# Editing a minibinder against a Mimiviridae acetyltransferase

The target is ribosomal-protein-alanine N-acetyltransferase from Mimiviridae.

Target sequence: MRHKKRIRLAKRKDRIEIKELNERCLSENYDMAFFENIIGDKNSFVFEIDSLKVGYIMCDVNGHIVSFAVLEEYRKLGYGRRLLNECYANLKGKKVKQMSLNVRCDNEGAIKLYESFGFVKDYTVEEYYKDKMAAYFMLKSIDYGQKKNLILE

Starting binder: MLSKEEIKELIEKNKDEIEEIAKKYGSSKIKPTFLINNYTAIIQAEDGKYFRAYFKDKKLKKVKPF

The two are predicted to dock like this:
């Protein structure tokens, strides 16, 4: 059975569904104006299966991932990594120098995903979340030296 | 839980301190438009970077990069 899978740039029309995914998947929630601002930076993506939004990655103009979620029934199928790859490729094309994010120190699965993608822990922010959980701030450098070769090719 | 109006007043009252902390992270002036999440204020600097400001007892406690 074939399902049409697509990752595409988030548009303003997606804001309601992204907010619903955020509220369903994550304890860190934001108002609609924040989602609209981040979508407007044109670095955020949605993952669709037959027009159903199953995940998103929200990234600001500086390469900071502000929110990232995949519906539970679609996790561990590589879709999170697909979203990270698309976000990375877009930032690289814009000559952004790094990606960054904050992750709950107790979220072993997300930490492993980010480390496998090449993020490294840079520092810890104590009492970052409402429940006083610390966050790891993680960074990944974006290497754009290859862009000169692509232009010449 | 603080109202939008209370947070706006606290940000204005503490604007100089918030901008001084933002300067330590390579930013400078904050925009007049502020974003609020469910337990902190989210403030955008003019360079597009976001900061999280924490308030307790109507006093600024800390400002961190978002």
């Amino acid at each position: 059975m074939r399902h049409k899978k697509r990752i595409r740039l988030a548009k303003r029309k997606d804001r309601i569904e992204i907010k619903e995914l955020n509220e369903r998947c994550l304890s860190e929630n934001y108002d609609m104006a924040f989602f609209e601002n981040i979508i407007g930076d044109k670095n955020s993506f949605v993952f669709e299966i037959d027009s159903l939004k199953v995940g998103y990655i929200m990234c600001d103009v500086n390469g900071h991932i502000v929110s990232f979620a995949v519906l539970e029934e679609y996790r561990k199928l590589g879709y999170g990594r697909r979203l990270l790859n698309e976000c990375y490729a877009n930032l690289k094309g814009k000559k952004v120098k790094q990606m960054s994010l904050n992750v709950r120190c107790d979220n072993e699965g997300a930490i492993k995903l980010y480390e496998s993608f090449g993020f490294v822990k840079d520092y810890t922010v104590e009492e970052y979340y409402k429940d006083k959980m610390a966050a790891y701030f993680m960074l990944k450098s974006i290497d754009y030296g290859q862009k000169k070769n692509l232009i010449l090719e | 839980m603080l109202s939008k109006e209370e947070i706006k007043e606290l940000i204005e009252k503490n604007k100089d301190e918030i901008e001084e902390i933002a300067k330590k992270y390579g930013s400078s002036k904050i925009k007049p438009t502020f974003l609020i999440n469910n337990y902190t204020a989210i403030i955008q600097a003019e360079d597009g970077k976001y900061f999280r400001a924490y308030f307790k007892d109507k006093k600024l406690k800390k400002v961190k990069p978002f």

All structures and binding effects described here are computed predictions, not measurements.

1. What happens with valine in place of the binder's Lys64? The lysine sits on the third strand, against the target's Val125. The edit is predicted to be beneficial, and this design becomes the parent, the running best on which further edits are made. Valine reaches the target's Tyr128 as well as Val125, and a compact, strand-friendly side chain probably suits this nonpolar patch.

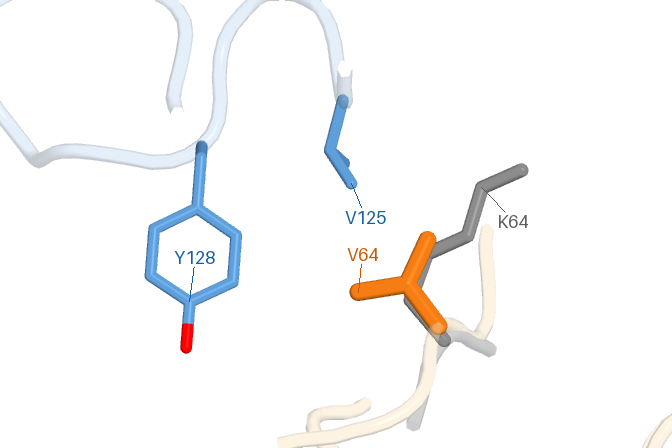
Valine in place of Lys64 near the target's Val125 and Tyr128, with the old side chain gray, the new one orange and target residues blue. In every panel, a dashed line is a polar contact in that particular model; a bond that most other predictions lack is treated as absent in the text.

2. How does the binder fare with tyrosine in place of Arg52 and lysine back in place of Val64? Arg52, on the second strand, forms a salt bridge with the target's Glu28 and hydrogen-bonds to Tyr30 and Tyr128, while Val64 rests on Val125 and Tyr128. Predicted binding is much weaker, and the parent stays. No reliable bound structure emerges. Since the starting design docks with Lys64, the lost positive charge at 52 is the likelier cause.

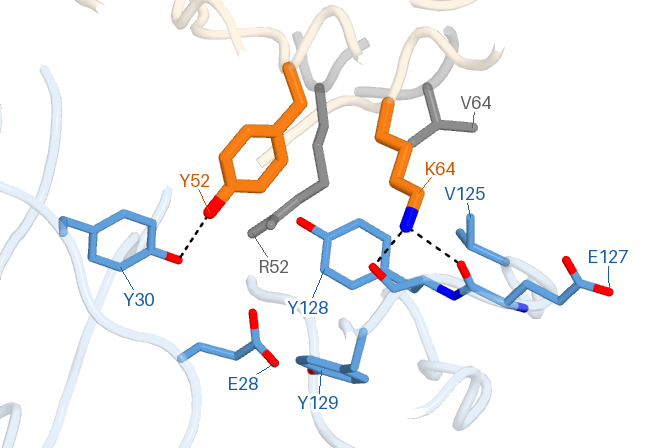
Tyrosine in place of Arg52 and lysine in place of Val64, near the target's Glu28, Val125 and Tyr128.

3. What does leucine do in place of Tyr54? This second-strand tyrosine lies against the target's Tyr128 and hydrogen-bonds to its backbone. The modelled interaction gets weaker, so the edit is dropped. Leucine only grazes the target's Glu127, and the binder's Tyr50 loses touch with the target's Phe34. Despite a new hydrogen bond from the binder's Asn38, this parent seems unable to make up the losses.

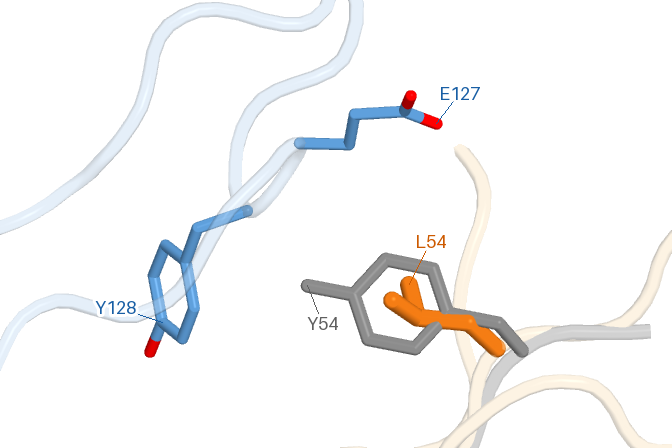
Leucine in place of Tyr54, beside the target's Glu127 and Tyr128.

4. What follows from tryptophan in place of the binder's Asn37, a loop residue resting on the target's Tyr30? The variant is expected to be a far weaker binder and is set aside. It has no dependable docked position, perhaps because the large ring cannot fit where the two loops meet.

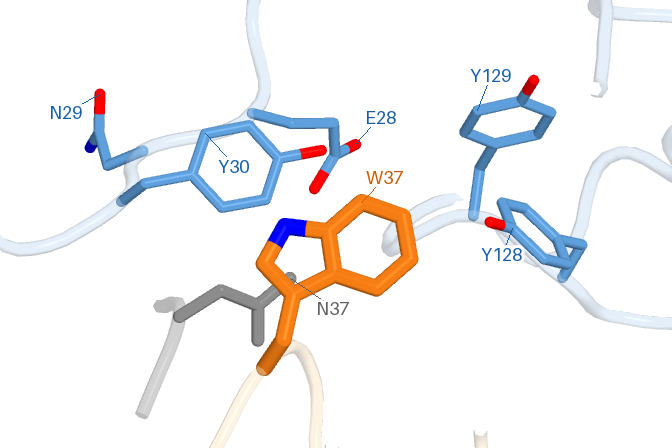
Tryptophan in place of Asn37, near the target's Glu28, Asn29 and Tyr30.

5. And what about glutamate in place of the same Asn37, next to the target's Tyr30? This is predicted to be strongly deleterious, so asparagine stays. Again the complex cannot be modelled with confidence. The target's nearby Glu28 may repel the new charge, and both replacements suggest a need for something small and neutral.

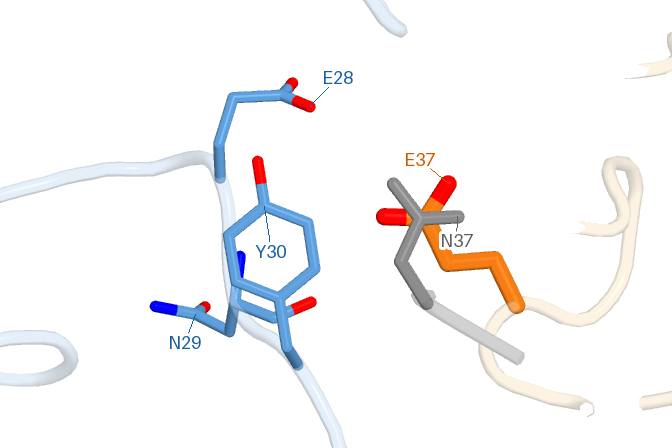
Glutamate in place of Asn37, laid onto the earlier design's pose near the target's Glu28, Asn29 and Tyr30.

6. How does leucine compare in place of Phe66, the binder's last residue? The ring touches the target's Tyr30, Phe34 and Val66, while its backbone hydrogen-bonds to His64, Asn102 and Tyr128. Predicted binding is stronger, and leucine is carried forward. It keeps the backbone bonds and the packing on Phe34 and Val66. It may fit the hydrophobic site more comfortably, though no added contact explains the gain.

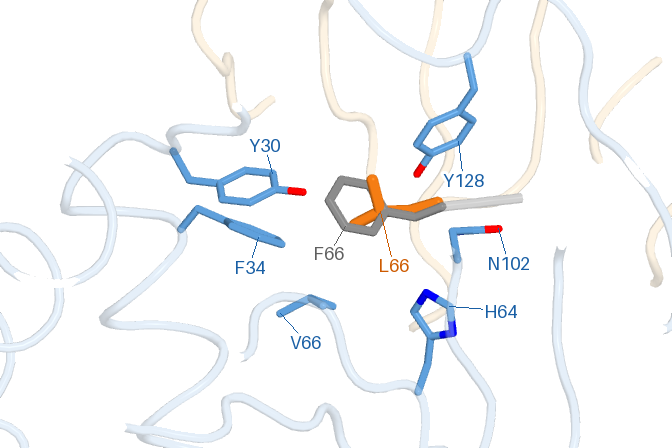
Leucine in place of Phe66, among the target's Tyr30, Phe34, His64, Val66, Asn102 and Tyr128.

7. What is the effect of glutamine in place of Tyr39? This binder loop residue hydrogen-bonds to the target's Glu28 and the backbone of Tyr128, and lies against Glu28, Tyr129 and Lys130. The edit is predicted to be deleterious and is not kept. Glutamine makes no lasting contact, probably lacking the ring's reach and broad face. A salt bridge appears between the binder's Lys4 and the target's Asp31 but does not compensate.

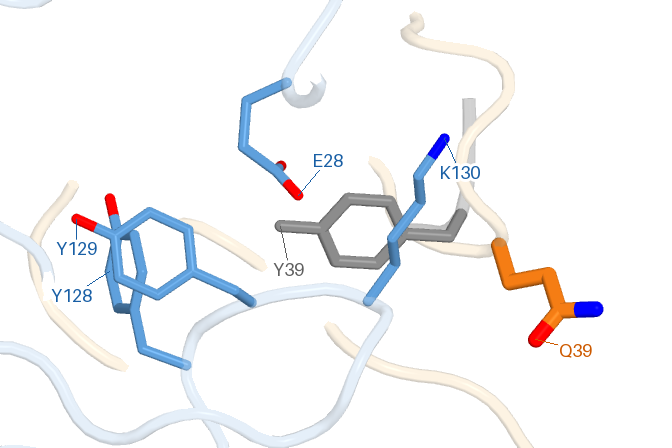
Glutamine in place of Tyr39, near the target's Glu28, Tyr128, Tyr129 and Lys130.

8. What comes of threonine in place of Ile36 together with lysine in place of Arg52? The loop isoleucine only brushes the target's Asp31, and the arginine pairs with Glu28 and leans on Tyr128. The modelled interaction gets stronger, and both edits enter the parent. Thr36 hydrogen-bonds to Asp31 through its backbone, while Lys52 keeps the arginine's contacts and adds a bond to Tyr128's backbone. The binder's Asn37 also bonds to Glu28. Both edits plausibly suit this acidic loop, but their contributions cannot be separated.

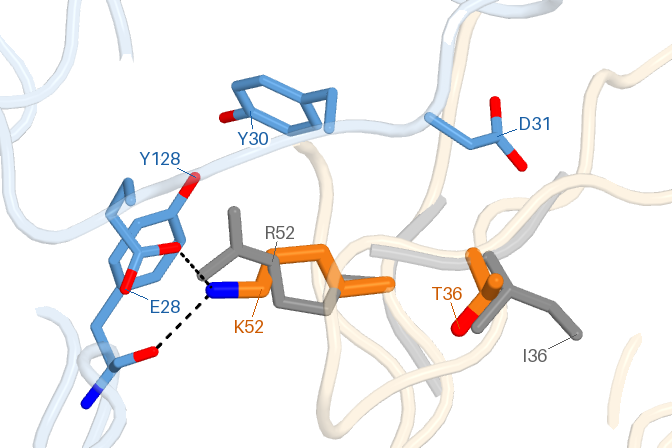
Lysine in place of Arg52 and threonine in place of Ile36, near the target's Glu28, Tyr30, Asp31 and Tyr128.

9. What does leucine in place of Tyr54 do in the current parent? The tyrosine still touches the target's Tyr128 and bonds to its backbone. This time the variant is expected to be a stronger binder, and it becomes the parent. Leu54 has no stable target contact, and the binder's Lys61 and Lys62 lose bonds to the target's Glu127. However, the binder's Asn38 engages the target's Asn29, and Lys61 no longer sits near the target's like-charged Lys132. The contacts do not fully explain the reversal from trial 3, but the intervening edits at 36, 52 and 66 seem to change what position 54 needs.

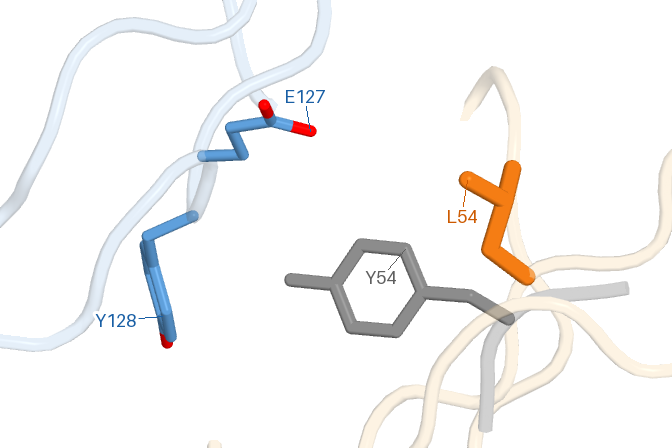
Leucine in place of Tyr54, near the target's Glu127 and Tyr128.

10. How does this parent respond to glutamine in place of Tyr39? The ring spans the target's Glu28, Tyr129 and Lys130, hydrogen-bonding to Glu28 and the backbones of Tyr128 and Lys130. Predicted binding is much weaker, and tyrosine remains. Glutamine again finds no steady partner, and the binder's Thr36 and Asn38 lose backbone bonds to the target's Asp31 and Asn29. The tyrosine appears to steady the whole binder loop.

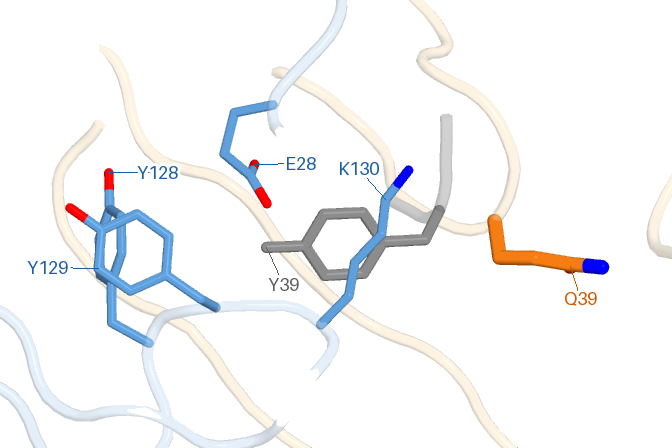
Glutamine in place of Tyr39, beside the target's Glu28 and Tyr128 through Lys130.

11. What happens with asparagine in place of Pro32 and isoleucine in place of Thr36? In this binder loop, proline makes no regular target contact, while threonine hydrogen-bonds to the target's Asp31. The pair is predicted to be strongly deleterious and is discarded. Asn32 grazes the target's Asn37, and Ile36 trades the Asp31 bonds for packing on Tyr30. The binder's Phe34 takes over from Leu35 against the target's helix. The loop seems to shift, which could reflect either edit.

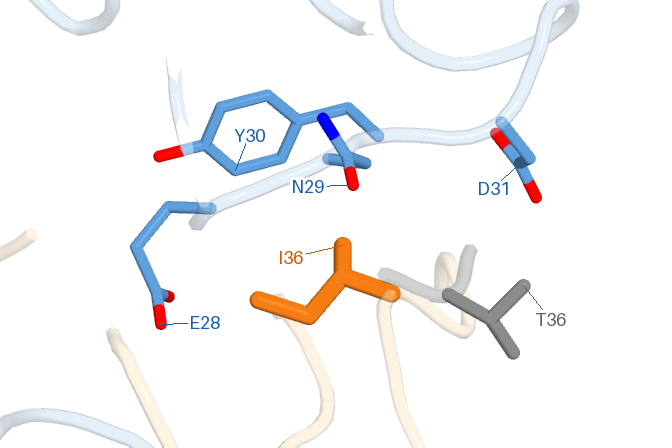
Isoleucine in place of Thr36, near the target's Glu28 through Asp31.

12. What does glutamine do in place of Lys52? The lysine forms a salt bridge with the target's Glu28, rests on Tyr128 and bonds to its backbone. The modelled interaction gets far weaker, leaving the parent unchanged. Glutamine hydrogen-bonds to Tyr128 but loses Glu28, as do the binder's Asn37 and Tyr39. The positive charge probably holds this polar network together.

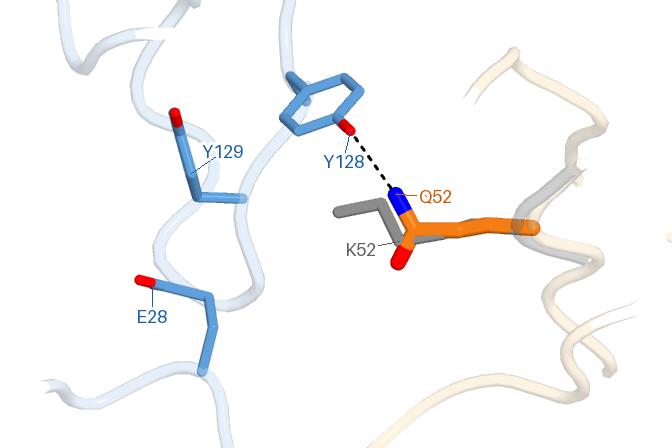
Glutamine in place of Lys52, near the target's Glu28, Tyr128 and Tyr129.

13. How do tryptophan in place of Leu35 and phenylalanine in place of Pro65 affect the binder? The loop leucine covers Ala33 and Phe34 on the target's helix, and the third-strand proline only skims Asn102, Tyr123 and Tyr128. The result is expected to be a stronger binder, and both edits are kept. Trp35 extends the packing to the target's Asn37, while Phe65 settles against the target's His64 and Phe137. The binder's Tyr50 gains contacts with the target's Asn37 and Asp60, and its Lys4 pairs with Asp31. The larger rings likely bury more surface, though neither can be credited alone.

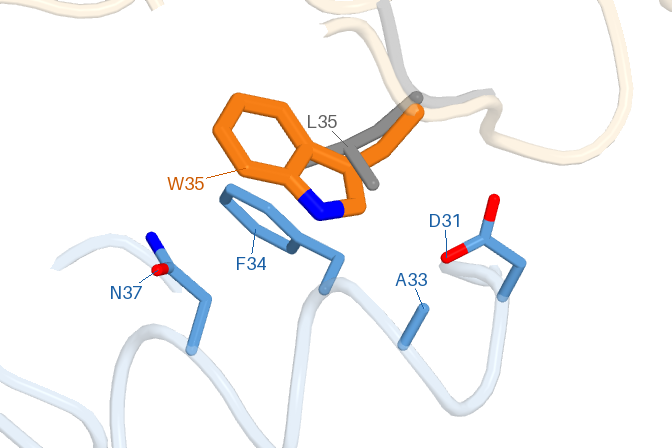
Tryptophan in place of Leu35, near the target's Asp31, Ala33, Phe34 and Asn37.

14. With those rings present, what is the effect of glutamine in place of Lys52, which still engages the target's Glu28 and Tyr128? Predicted binding is again much weaker, so lysine stays. Glutamine merely brushes the target's Tyr30, and the binder's Asn37 and Tyr39 once more let go of Glu28. Extra packing elsewhere apparently cannot replace the salt bridge.

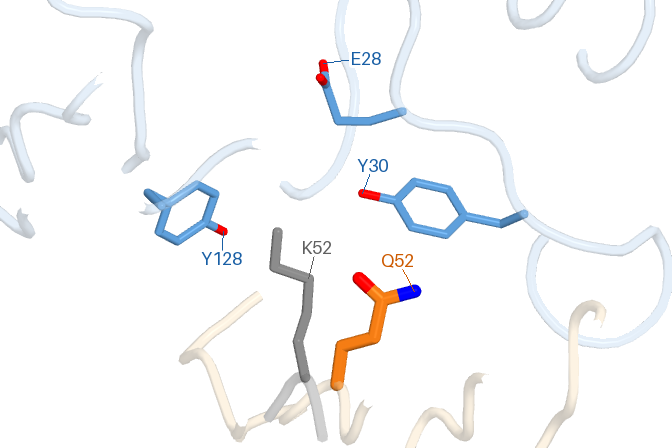
Glutamine in place of Lys52, near the target's Glu28, Tyr30 and Tyr128.

15. What about histidine in place of Tyr50 with arginine in place of Lys52? Tyr50, on the second strand, packs against the target's Phe34, Ile38 and Asp60 and hydrogen-bonds to the target's Asn37, while Lys52 holds Glu28 and Tyr128. The combination is predicted to be strongly deleterious and is dropped. No trustworthy pose is found. Earlier parents carry Arg52, which casts suspicion on the smaller, more polar histidine, but this trial does not isolate it.

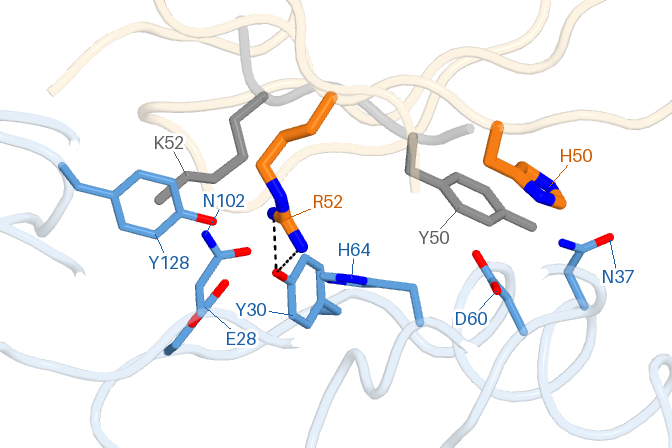
Histidine in place of Tyr50 and arginine in place of Lys52, near the target's Glu28, Asn37, Asp60 and Tyr128.

16. What does alanine do in place of Gly48, a second-strand residue in faint contact with the target's Asp60 and Asn62? The edit is predicted to be neutral, and the parent keeps glycine. Alanine grazes the same residues and Val61, suggesting room for a methyl group but little for it to grip.

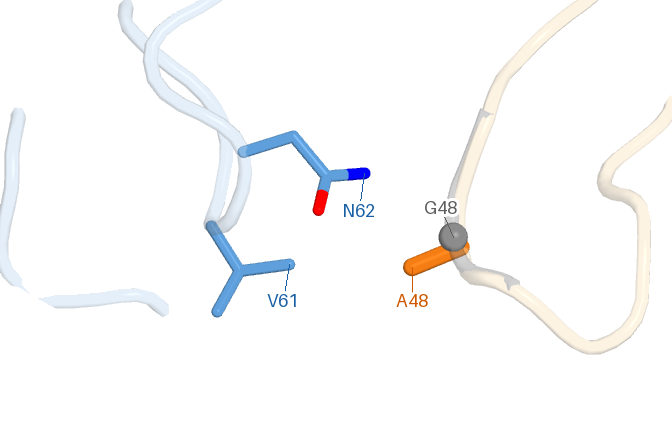
Alanine in place of Gly48, near the target's Val61 and Asn62.

The best design overall comes from trial 13 and is expected to be a far stronger binder than the start. It carries Trp35, Thr36, Lys52, Leu54, Val64, Phe65 and Leu66.

Final binder: MLSKEEIKELIEKNKDEIEEIAKKYGSSKIKPTFWTNNYTAIIQAEDGKYFKALFKDKKLKKVVFL

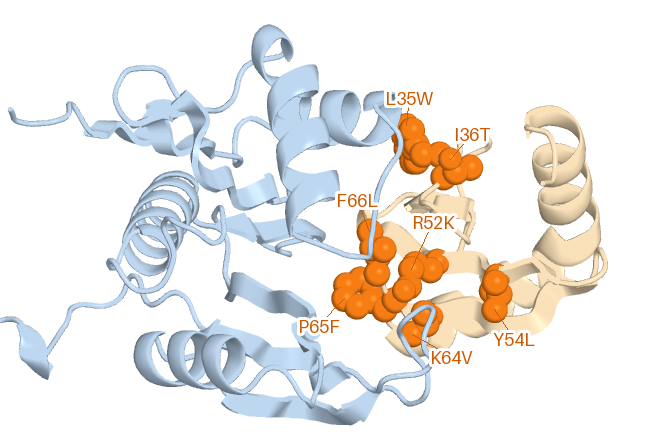
The final complex, with the target pale blue, the binder pale orange and side chains that differ from the start as orange spheres.

Against this target, the predictions favor a polar network around its Glu28, built from a positive charge at binder position 52, a small neutral asparagine at 37 and a tyrosine at 39 that reaches across to the target's Tyr128 through Lys130. Threonine at binder position 36 complements the target's Asp31.

Around that network they favor hydrophobic packing. The binder's Trp35, Ile42, Tyr50 and Leu66 gather on the target's Phe34, its Val64 covers the target's Val125 and Tyr128, and its Phe65 meets the target's His64 and Phe137. The support for Thr36, Trp35 and Phe65 comes only from paired edits.

In the binder, the predictions argue against removing the charge at 52, putting bulk or acid at 37, giving up the ring at 39 and, less certainly, shrinking Tyr50. Alanine at 48 makes little difference, while the best choice at 54 depends on the rest of the design.